Substitutions in a minibinder against a pentapeptide repeat protein

The target was a pentapeptide repeat protein from Coleofasciculaceae.

Target sequence: MTAEELLQRYAAGQRDFQCVNLSNEVLSWADLTGANFSGANLSGVILNWANLSQVKLRCANLSNSDLNWANLERADLQGANLSGAEVSAANLKEADWSGAIMPDGTILSEHNDSQDCRFLSWLVRFFRQENKYDF

Starting binder sequence: SKKEIYEAFLYKLDKIMDKVMKRAIKVIKKNFSGEEAEELIEEVANDFQSIGIKLAKRFKKKLNA

Folding the sequences together gives this model.
Amino acid sequence: MTAEELLQRYAAGQRDFQCVNLSNEVLSWADLTGANFSGANLSGVILNWANLSQVKLRCANLSNSDLNWANLERADLQGANLSGAEVSAANLKEADWSGAIMPDGTILSEHNDSQDCRFLSWLVRFFRQENKYDF
Amino acid sequence: SKKEIYEAFLYKLDKIMDKVMKRAIKVIKKNFSGEEAEELIEEVANDFQSIGIKLAKRFKKKLNA
Repeated sequence: MTAEELLQRYAAGQRDFQCVNLSNEVLSWADLTGANFSGANLSGVILNWANLSQVKLRCANLSNSDLNWANLERADLQGANLSGAEVSAANLKEADWSGAIMPDGTILSEHNDSQDCRFLSWLVRFFRQENKYDF
Repeated sequence: SKKEIYEAFLYKLDKIMDKVMKRAIKVIKKNFSGEEAEELIEEVANDFQSIGIKLAKRFKKKLNA
């Protein structure tokens, strides 16, 4: 599936894009609010400034994607592969990361987040050292 | 091709907006602190995203006319 096909179907009201292959497509500035990309191949996709609020990305492959300035508020990222993804300045408010492979390759287990010190340590280290708004 | 023209527009818009945001953040952090600065940065970024999405749609529509 190409970015053009995706945007045409989304504009027509389609929201189910489970398991589609959009690898290396350019979707900068796209409005994809509420779309379901669970199981999709989004490796290397360019999503800078895209509105992805409330999207379902469960078990999606987002490895090496560019998500800078993307809105992922309330996104479902459970089990997603984010290895090598660029998430600087992304809005991740209320996103669910359970079981995800993080940008540095760290794997978040299925353990609940209140007991997973590695997840909490990764969040603190990632957001503190990235200094999201300090250029 | 129309695809190449469209993607070139998106790329330029991304680069321009990234530069504008980086400069805006420096000014905001110089004049505001803590939560107040972060809130303003988020409001500005949200406005830029909304405008950029509208511009991309408008450009694509004109390109395909």

All structures and binding changes described here were predicted by computer, and none was measured.

Mutant 1. The first change to the binder was Glu7Arg, in helix 1, where the glutamate lay against the target's Val26. The predicted outcome for binding was essentially no change, and the starting design remained the incumbent. Arginine kept the Val26 contact, suggesting that the aliphatic stem of the side chain mattered more than its charge.

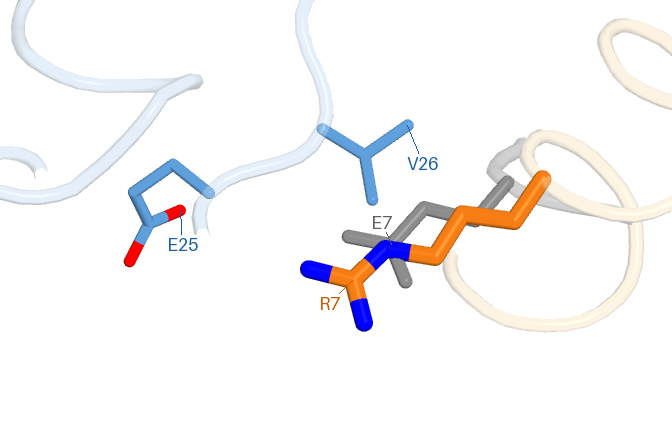
Glu7Arg beside the target's Glu25 and Val26, with the old side chain in gray, the new one in orange and target residues in blue. Dashes in these pictures mark polar contacts in a single prediction; the discussion ignores those that don't recur across predictions.

Mutant 2. Ala45Thr enlarged a small helix 2 residue that rested on the target's Trp69. Its effect on modelled binding was about neutral, and it was not kept. Threonine still packed against Trp69, so there seemed to be room for a slightly bigger side chain but little to gain from it.

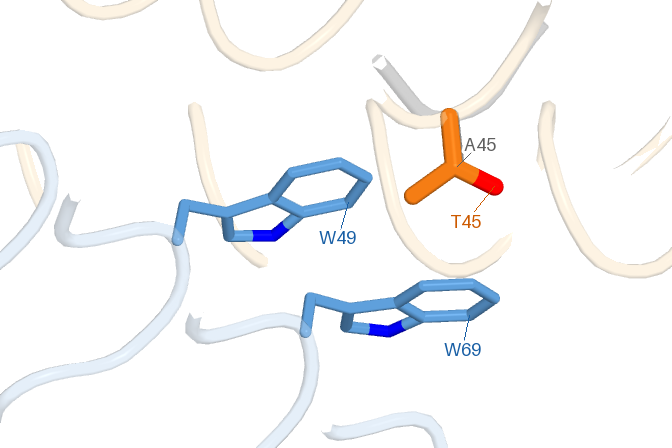
Ala45Thr with the target's Trp49 and Trp69.

Mutant 3. Ile41Val/Lys60Trp altered two sites in helix 2: Ile41 packed against the target's Tyr133, while Lys60 only grazed its Glu4 and Leu7. The pair was predicted to destabilize binding and was dropped. Tryptophan reached Glu4, but the shorter valine had no lasting contact with the target. Losing the hydrophobic cover on Tyr133 may have been the cost, although neither substitution was tested alone.

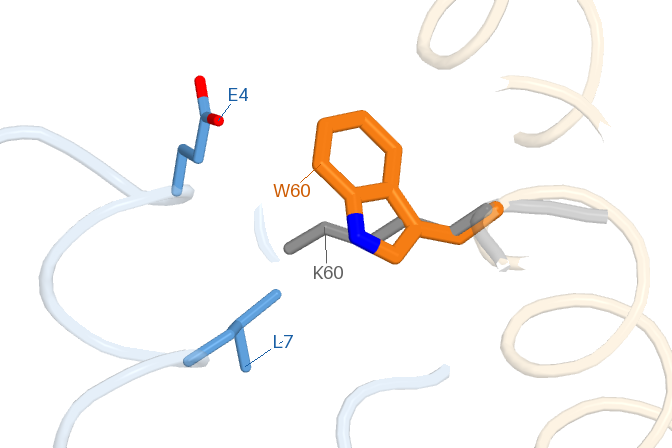
Lys60Trp with the target's Glu4 and Leu7.

Mutant 4. Next came Met21Phe/Ala45Glu. In helix 1, Met21 touched the target's Trp49 and Trp69, and Ala45 met Trp69 from the other helix. The predicted outcome was a steep decline, and the incumbent stood. The mutant could not be placed reliably on the target, so its contacts were unknown. A rigid ring may not have fitted where flexible methionine did, or a carboxylate may have been unwelcome against Trp69.

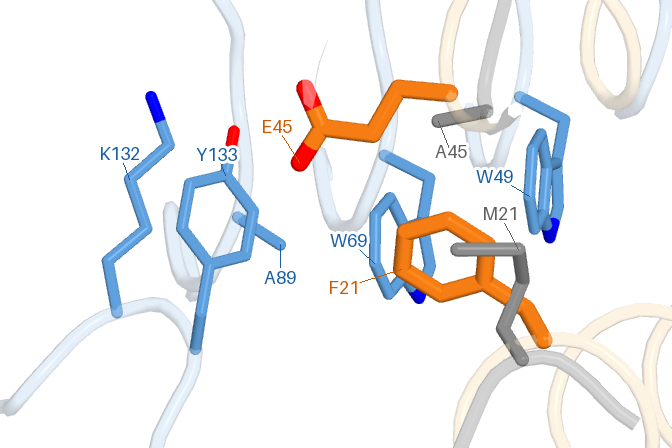
Met21Phe/Ala45Glu laid onto the earlier design's pose, with the target's Trp49, Trp69, Ala89, Lys132 and Tyr133.

Mutant 5. Asp14Thr replaced a helix 1 aspartate that hydrogen-bonded to the target's Asn48 and Trp49. The effect on computed binding was strongly positive, and this mutant became the incumbent. Thr14 hydrogen-bonded to the target's Trp29 and packed against Asn48, while the binder's Asp18 took up a hydrogen bond to Trp49. The binder's Leu10 lost touch with Trp29. Threonine probably suited this aromatic neighborhood because it offered a hydrogen bond without a charge that had to be stripped of water.

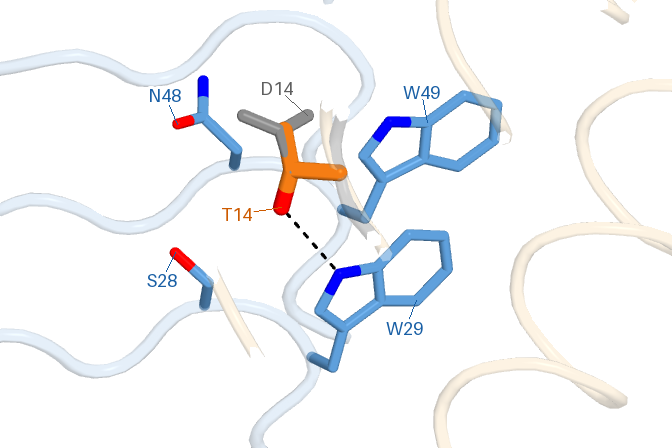
Asp14Thr with the target's Ser28, Trp29, Asn48 and Trp49.

Mutant 6. Phe48Leu/Lys60Phe was made in helix 2, where Phe48 lay on the target's Trp49 and Lys60 just brushed its Leu7. The pair was predicted to stabilize binding and became the incumbent, carrying Thr14 with it. Leu48 kept the Trp49 contact, and Phe60 settled against Glu4, Leu7 and Gln8 on a helix of the target. The binder's Tyr6 now reached Leu7 as well. This added patch was a plausible source of the gain, but a better fit of leucine at position 48 could also have contributed.

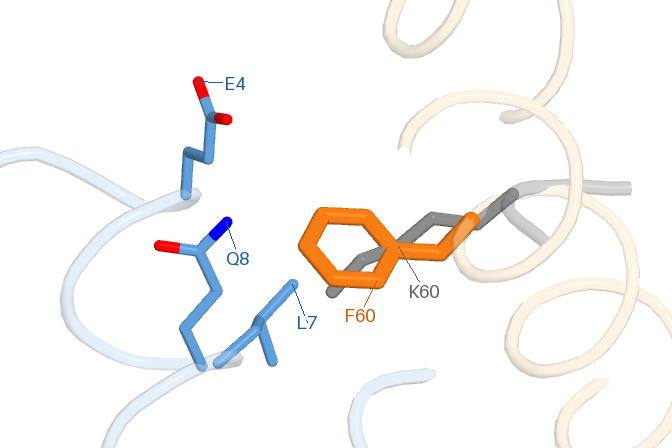
Lys60Phe with the target's Glu4, Leu7 and Gln8.

Mutant 7. Asn46Lys changed a helix 2 residue that had no persistent contact with the target. Predicted binding showed no real change, and the incumbent was retained. Lysine found no partner either, as one might expect of a side chain left in solvent.

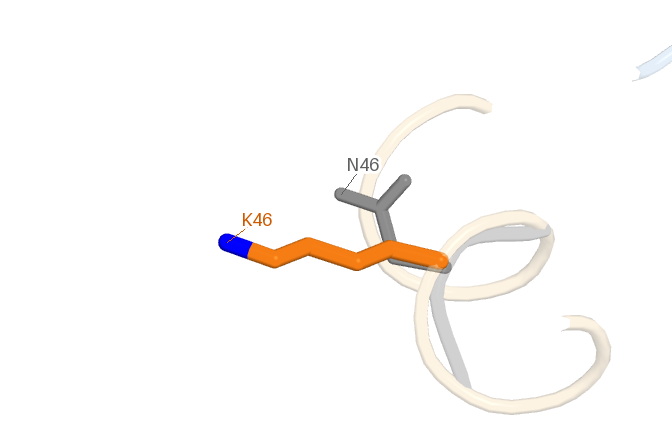
Asn46Lys, with no target residue near enough to be drawn.

Mutant 8. Glu42Met replaced a helix 2 glutamate that formed a salt bridge with the target's Lys93. The modelled effect on binding was roughly neutral, so it was not adopted. Methionine packed against the target's Asn91 instead, and the binder's Ile41 gained contact with Trp69. The salt bridge was probably worth little, as is common where water competes for both charges.

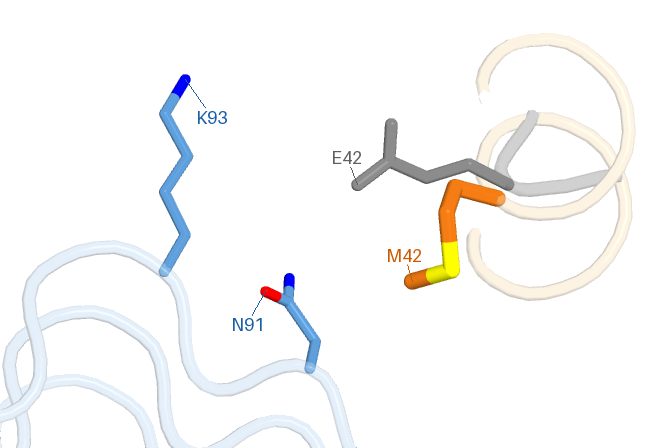
Glu42Met with the target's Asn91 and Lys93.

Mutant 9. Leu10Met/Gln49Glu touched both helices. Leu10 rested on the target's Ser28, while Gln49 lay against its Trp49 and hydrogen-bonded to the backbone of Trp49, Ala50 and Trp69. The pair was computed to be severely destabilizing for binding and was discarded. No trustworthy bound arrangement emerged. Gln49Glu was the likelier cause, since a glutamine amide can donate hydrogen bonds to backbone carbonyls and a charged carboxylate cannot, but a share for Leu10Met could not be excluded.

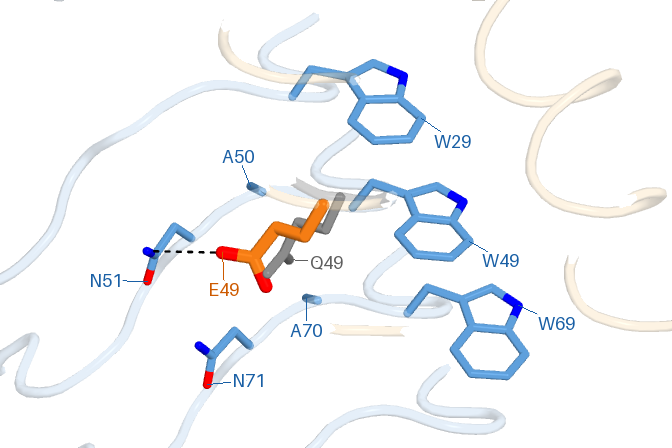
Gln49Glu with the target's Trp29, Trp49, Ala50, Asn51, Trp69, Ala70 and Asn71.

Mutant 10. Asn64Leu lay at the end of helix 2, where the asparagine only skimmed the target's Glu4 and Gln8. The predicted outcome for binding was a decline, and the incumbent stayed. Leucine skimmed the same residues, and the binder's Lys29 gained contact with the target's Tyr133. These contacts did not explain the loss.

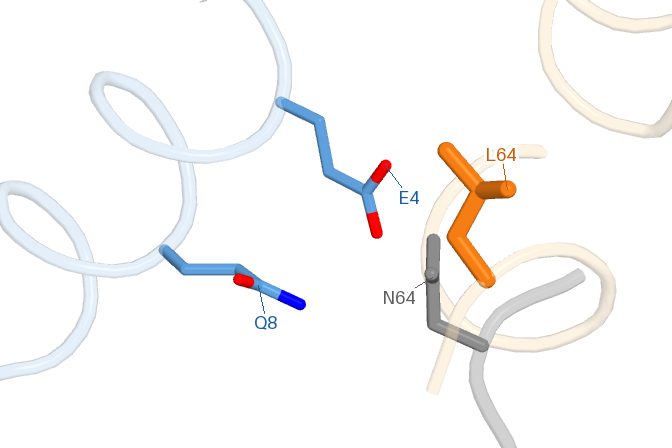
Asn64Leu with the target's Glu4 and Gln8.

Mutant 11. Glu38Asn shortened and neutralized a helix 2 residue that formed a salt bridge with the target's Lys132 and both hydrogen-bonded to and packed against its Tyr133. The effect on predicted binding was close to neutral, and the mutant was not kept. Asparagine hardly reached the target's Gln129 and Tyr133, while the binder's Ile25 picked up Phe135. Either that compensated, or the glutamate had contributed less than its contacts implied.

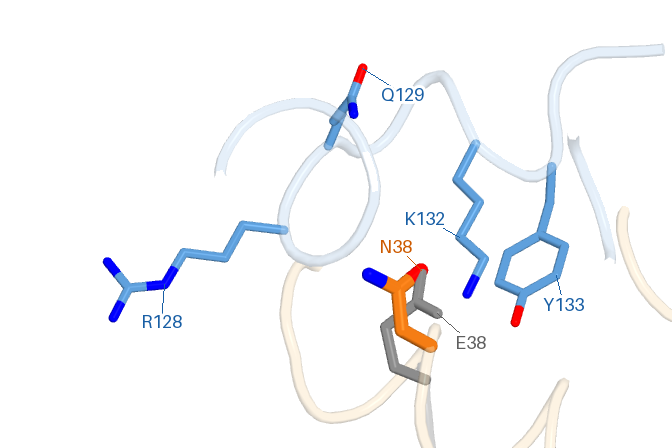
Glu38Asn with the target's Arg128, Gln129, Lys132 and Tyr133.

Mutant 12. Lys15Arg/Ser33Gly changed a helix 1 residue and one in the binder's loop, neither in steady contact with the target. The modelled verdict was neutral for binding, leaving the incumbent in place. Both new residues also stayed clear of the interface, which presumably explained the indifference.

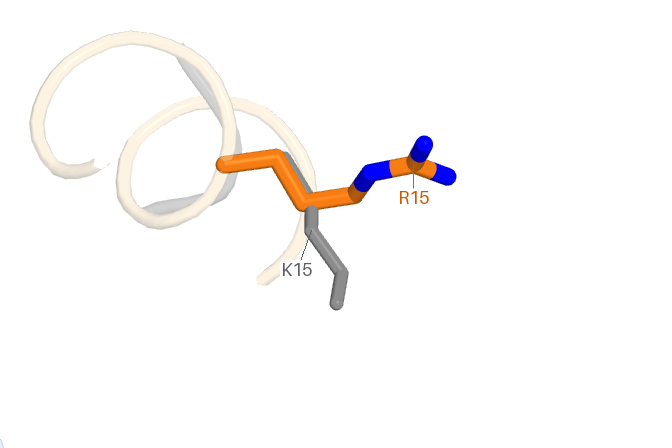
Lys15Arg, with no target residue within drawing distance.

Mutant 13. Leu13His/Leu48Met replaced a helix 1 leucine on the target's Trp29 and a helix 2 leucine on its Trp49. Binding was predicted to weaken, and the pair was dropped. Each new residue still met its tryptophan, but the binder's Met17 lost Trp49 and its Tyr6 lost Leu7. A polar histidine or a more flexible methionine may have loosened the hydrophobic packing; their effects could not be separated.

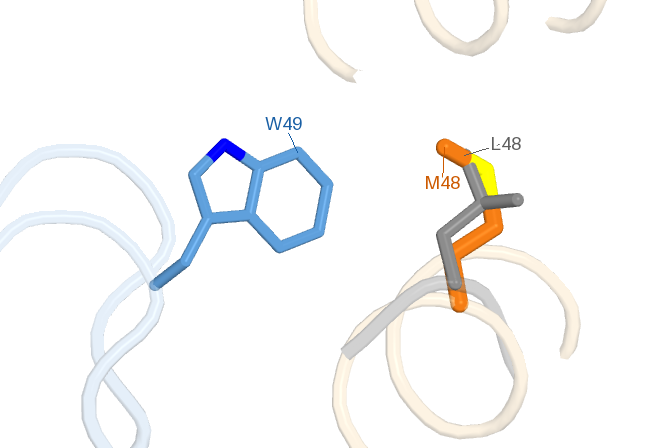
Leu48Met with the target's Trp49.

Mutant 14. Asp18Leu exchanged the helix 1 aspartate that hydrogen-bonded to the target's Trp49 for a hydrophobic residue. The computed effect on binding was strongly negative, and the incumbent held. Leucine packed against the target's Trp69 and Phe135, but the hydrogen bond was gone, and the binder's Met17 and Met21 both lost Trp49. The aspartate had probably helped hold that tryptophan in register with the methionines, a job that extra nonpolar contact could not do.

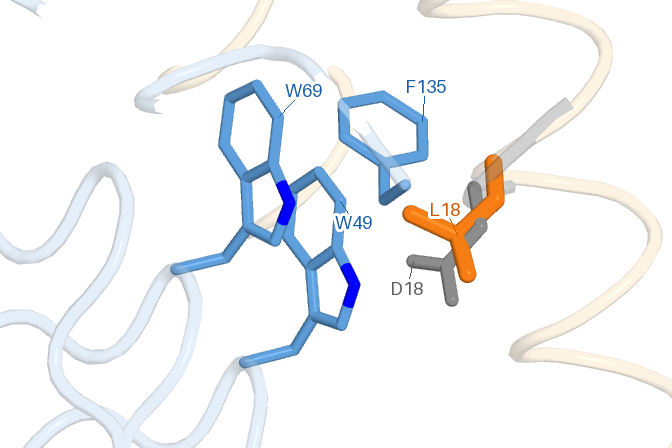
Asp18Leu with the target's Trp49, Trp69 and Phe135.

Mutant 15. Thr14Asp restored the original residue in place of the threonine that hydrogen-bonded to the target's Trp29. It was predicted to destabilize binding sharply and was not retained. Aspartate hydrogen-bonded to both Trp29 and Asn48 of the target, so a shortage of hydrogen bonds was not the problem. As in mutant 5, the likelier explanation was the cost of holding a charge at this site.

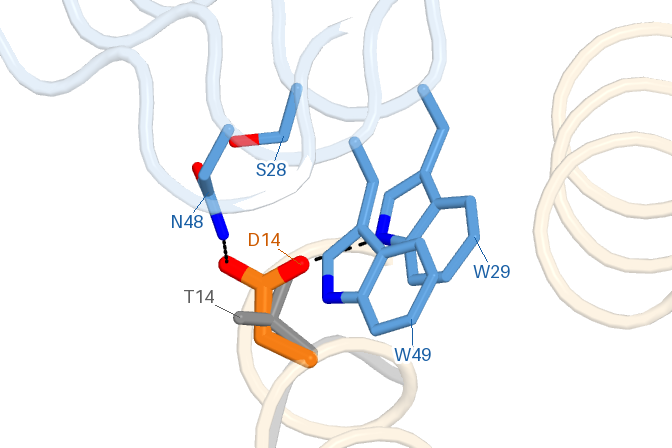
Thr14Asp with the target's Ser28, Trp29, Asn48 and Trp49.

Mutant 16. Gly52Ile added a branched side chain to helix 2 where glycine only just touched the target's Trp29. The predicted outcome was a large decline in binding, and the incumbent was unchanged. The complex could not be modelled with confidence. Glycine had probably left space for the tryptophan, and isoleucine would have crowded it.

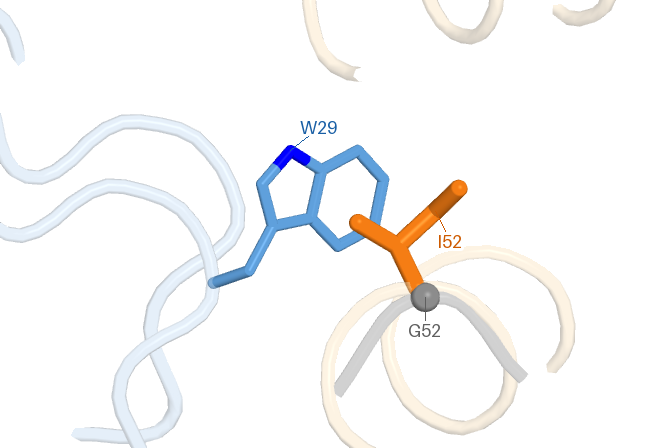
Gly52Ile laid onto the earlier design's pose, with the target's Trp29.

Mutant 17. Ile53Gln replaced a helix 2 isoleucine that packed against the target's Trp29 and Asn51. Its effect on modelled binding was negative, so it was set aside. Glutamine kept Trp29 and hydrogen-bonded to the backbone of the target's Trp49, but no longer packed on Asn51. The binder's Lys57 also lost its packing and salt bridge with the target's Asp31. The compact isoleucine may have supported that neighboring interaction.

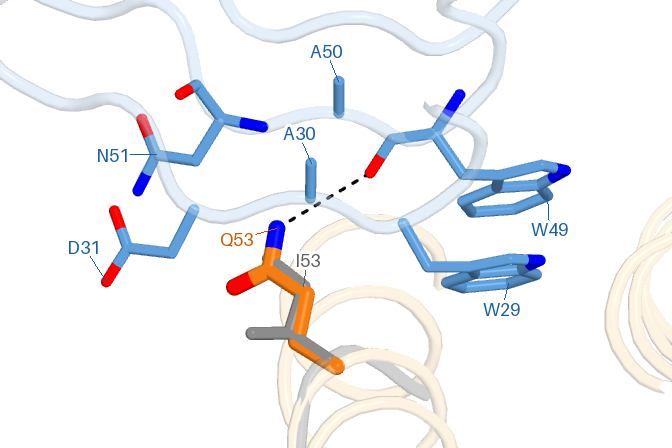
Ile53Gln with the target's Trp29, Ala30, Asp31, Trp49, Ala50 and Asn51.

Mutant 18. Glu7Asn/Glu42Ser removed two binder carboxylates. Glu7 lay on the target's Val26, close to the like charge of its Glu25, and Glu42 paired with its Lys93. The pair was predicted to be about neutral for binding and was not adopted. Asn7 kept Val26, while Ser42 made no stable contact. Relief of repulsion could have offset the lost salt bridge, but mutants 1 and 8 suggested that neither charge mattered much.

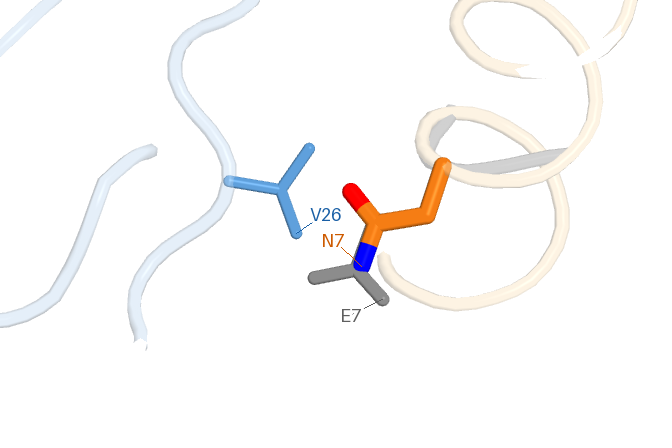
Glu7Asn with the target's Val26.

Mutant 19. Tyr11Lys/Ile53Arg introduced positive charges in both helices. Tyr11 had no regular contact with the target, whereas Ile53 lay against its Trp29 and Asn51. Predicted binding fell steeply, and the incumbent remained. Lys11 stayed off the target and Arg53 kept both packing partners, but the binder's Lys57 again lost the target's Asp31. The echo of mutant 17 pointed to position 53, where arginine might also have repelled Lys57, although Tyr11Lys was never tested separately.

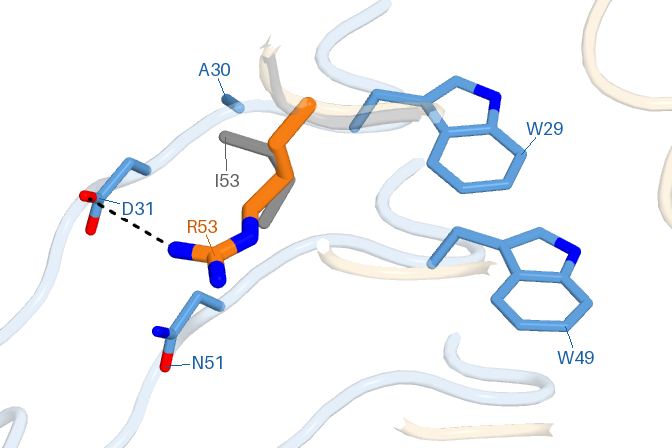
Ile53Arg with the target's Trp29, Ala30, Asp31, Trp49 and Asn51.

The best design overall was mutant 6, carrying Asp14Thr/Phe48Leu/Lys60Phe. Its interface was modelled with confidence, and it was predicted to bind far better than the starting design.

Final binder sequence: SKKEIYEAFLYKLTKIMDKVMKRAIKVIKKNFSGEEAEELIEEVANDLQSIGIKLAKRFFKKLNA

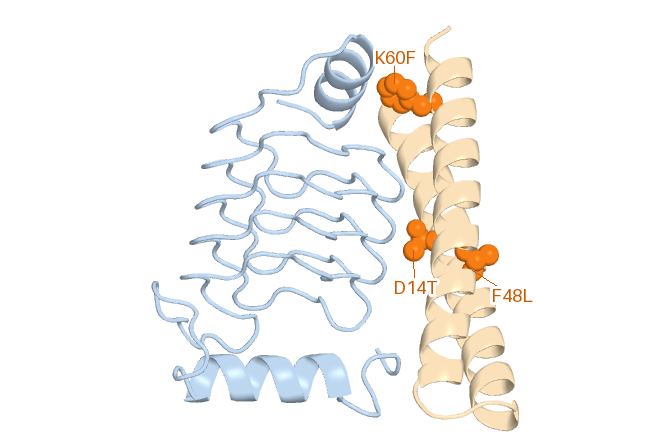
The final complex, with the target in pale blue, the binder in pale orange and the side chains that differ from the start as orange spheres.

The predictions favored a binder that covered the target's Trp29, Trp49, Trp69 and Tyr133 with mostly aliphatic side chains: Leu13, Met17, Met21, Ile25, Ile41, Leu48 and Ile53. They favored a small residue at binder position 45 and glycine over a bulky residue at 52. Within that surface, they preferred well-placed polar groups: neutral Thr14 at Trp29, Asp18 at Trp49 and probably the Gln49 amide against the target's backbone. Ile53 appeared to support the salt bridge from Lys57 to the target's Asp31. Phe60 extended the interface onto the target's Glu4, Leu7 and Gln8, though its benefit was seen only together with Leu48.

The clearest things to avoid were aspartate at binder position 14, leucine at 18, isoleucine at 52, long polar residues at 53 and leucine at 64. Paired substitutions also cast suspicion on a ring at 21, on carboxylates at 45 and 49, and on valine at 41. The charges at 7, 38 and 42, and the side chains at 15, 33 and 46, could be changed with little predicted effect on binding.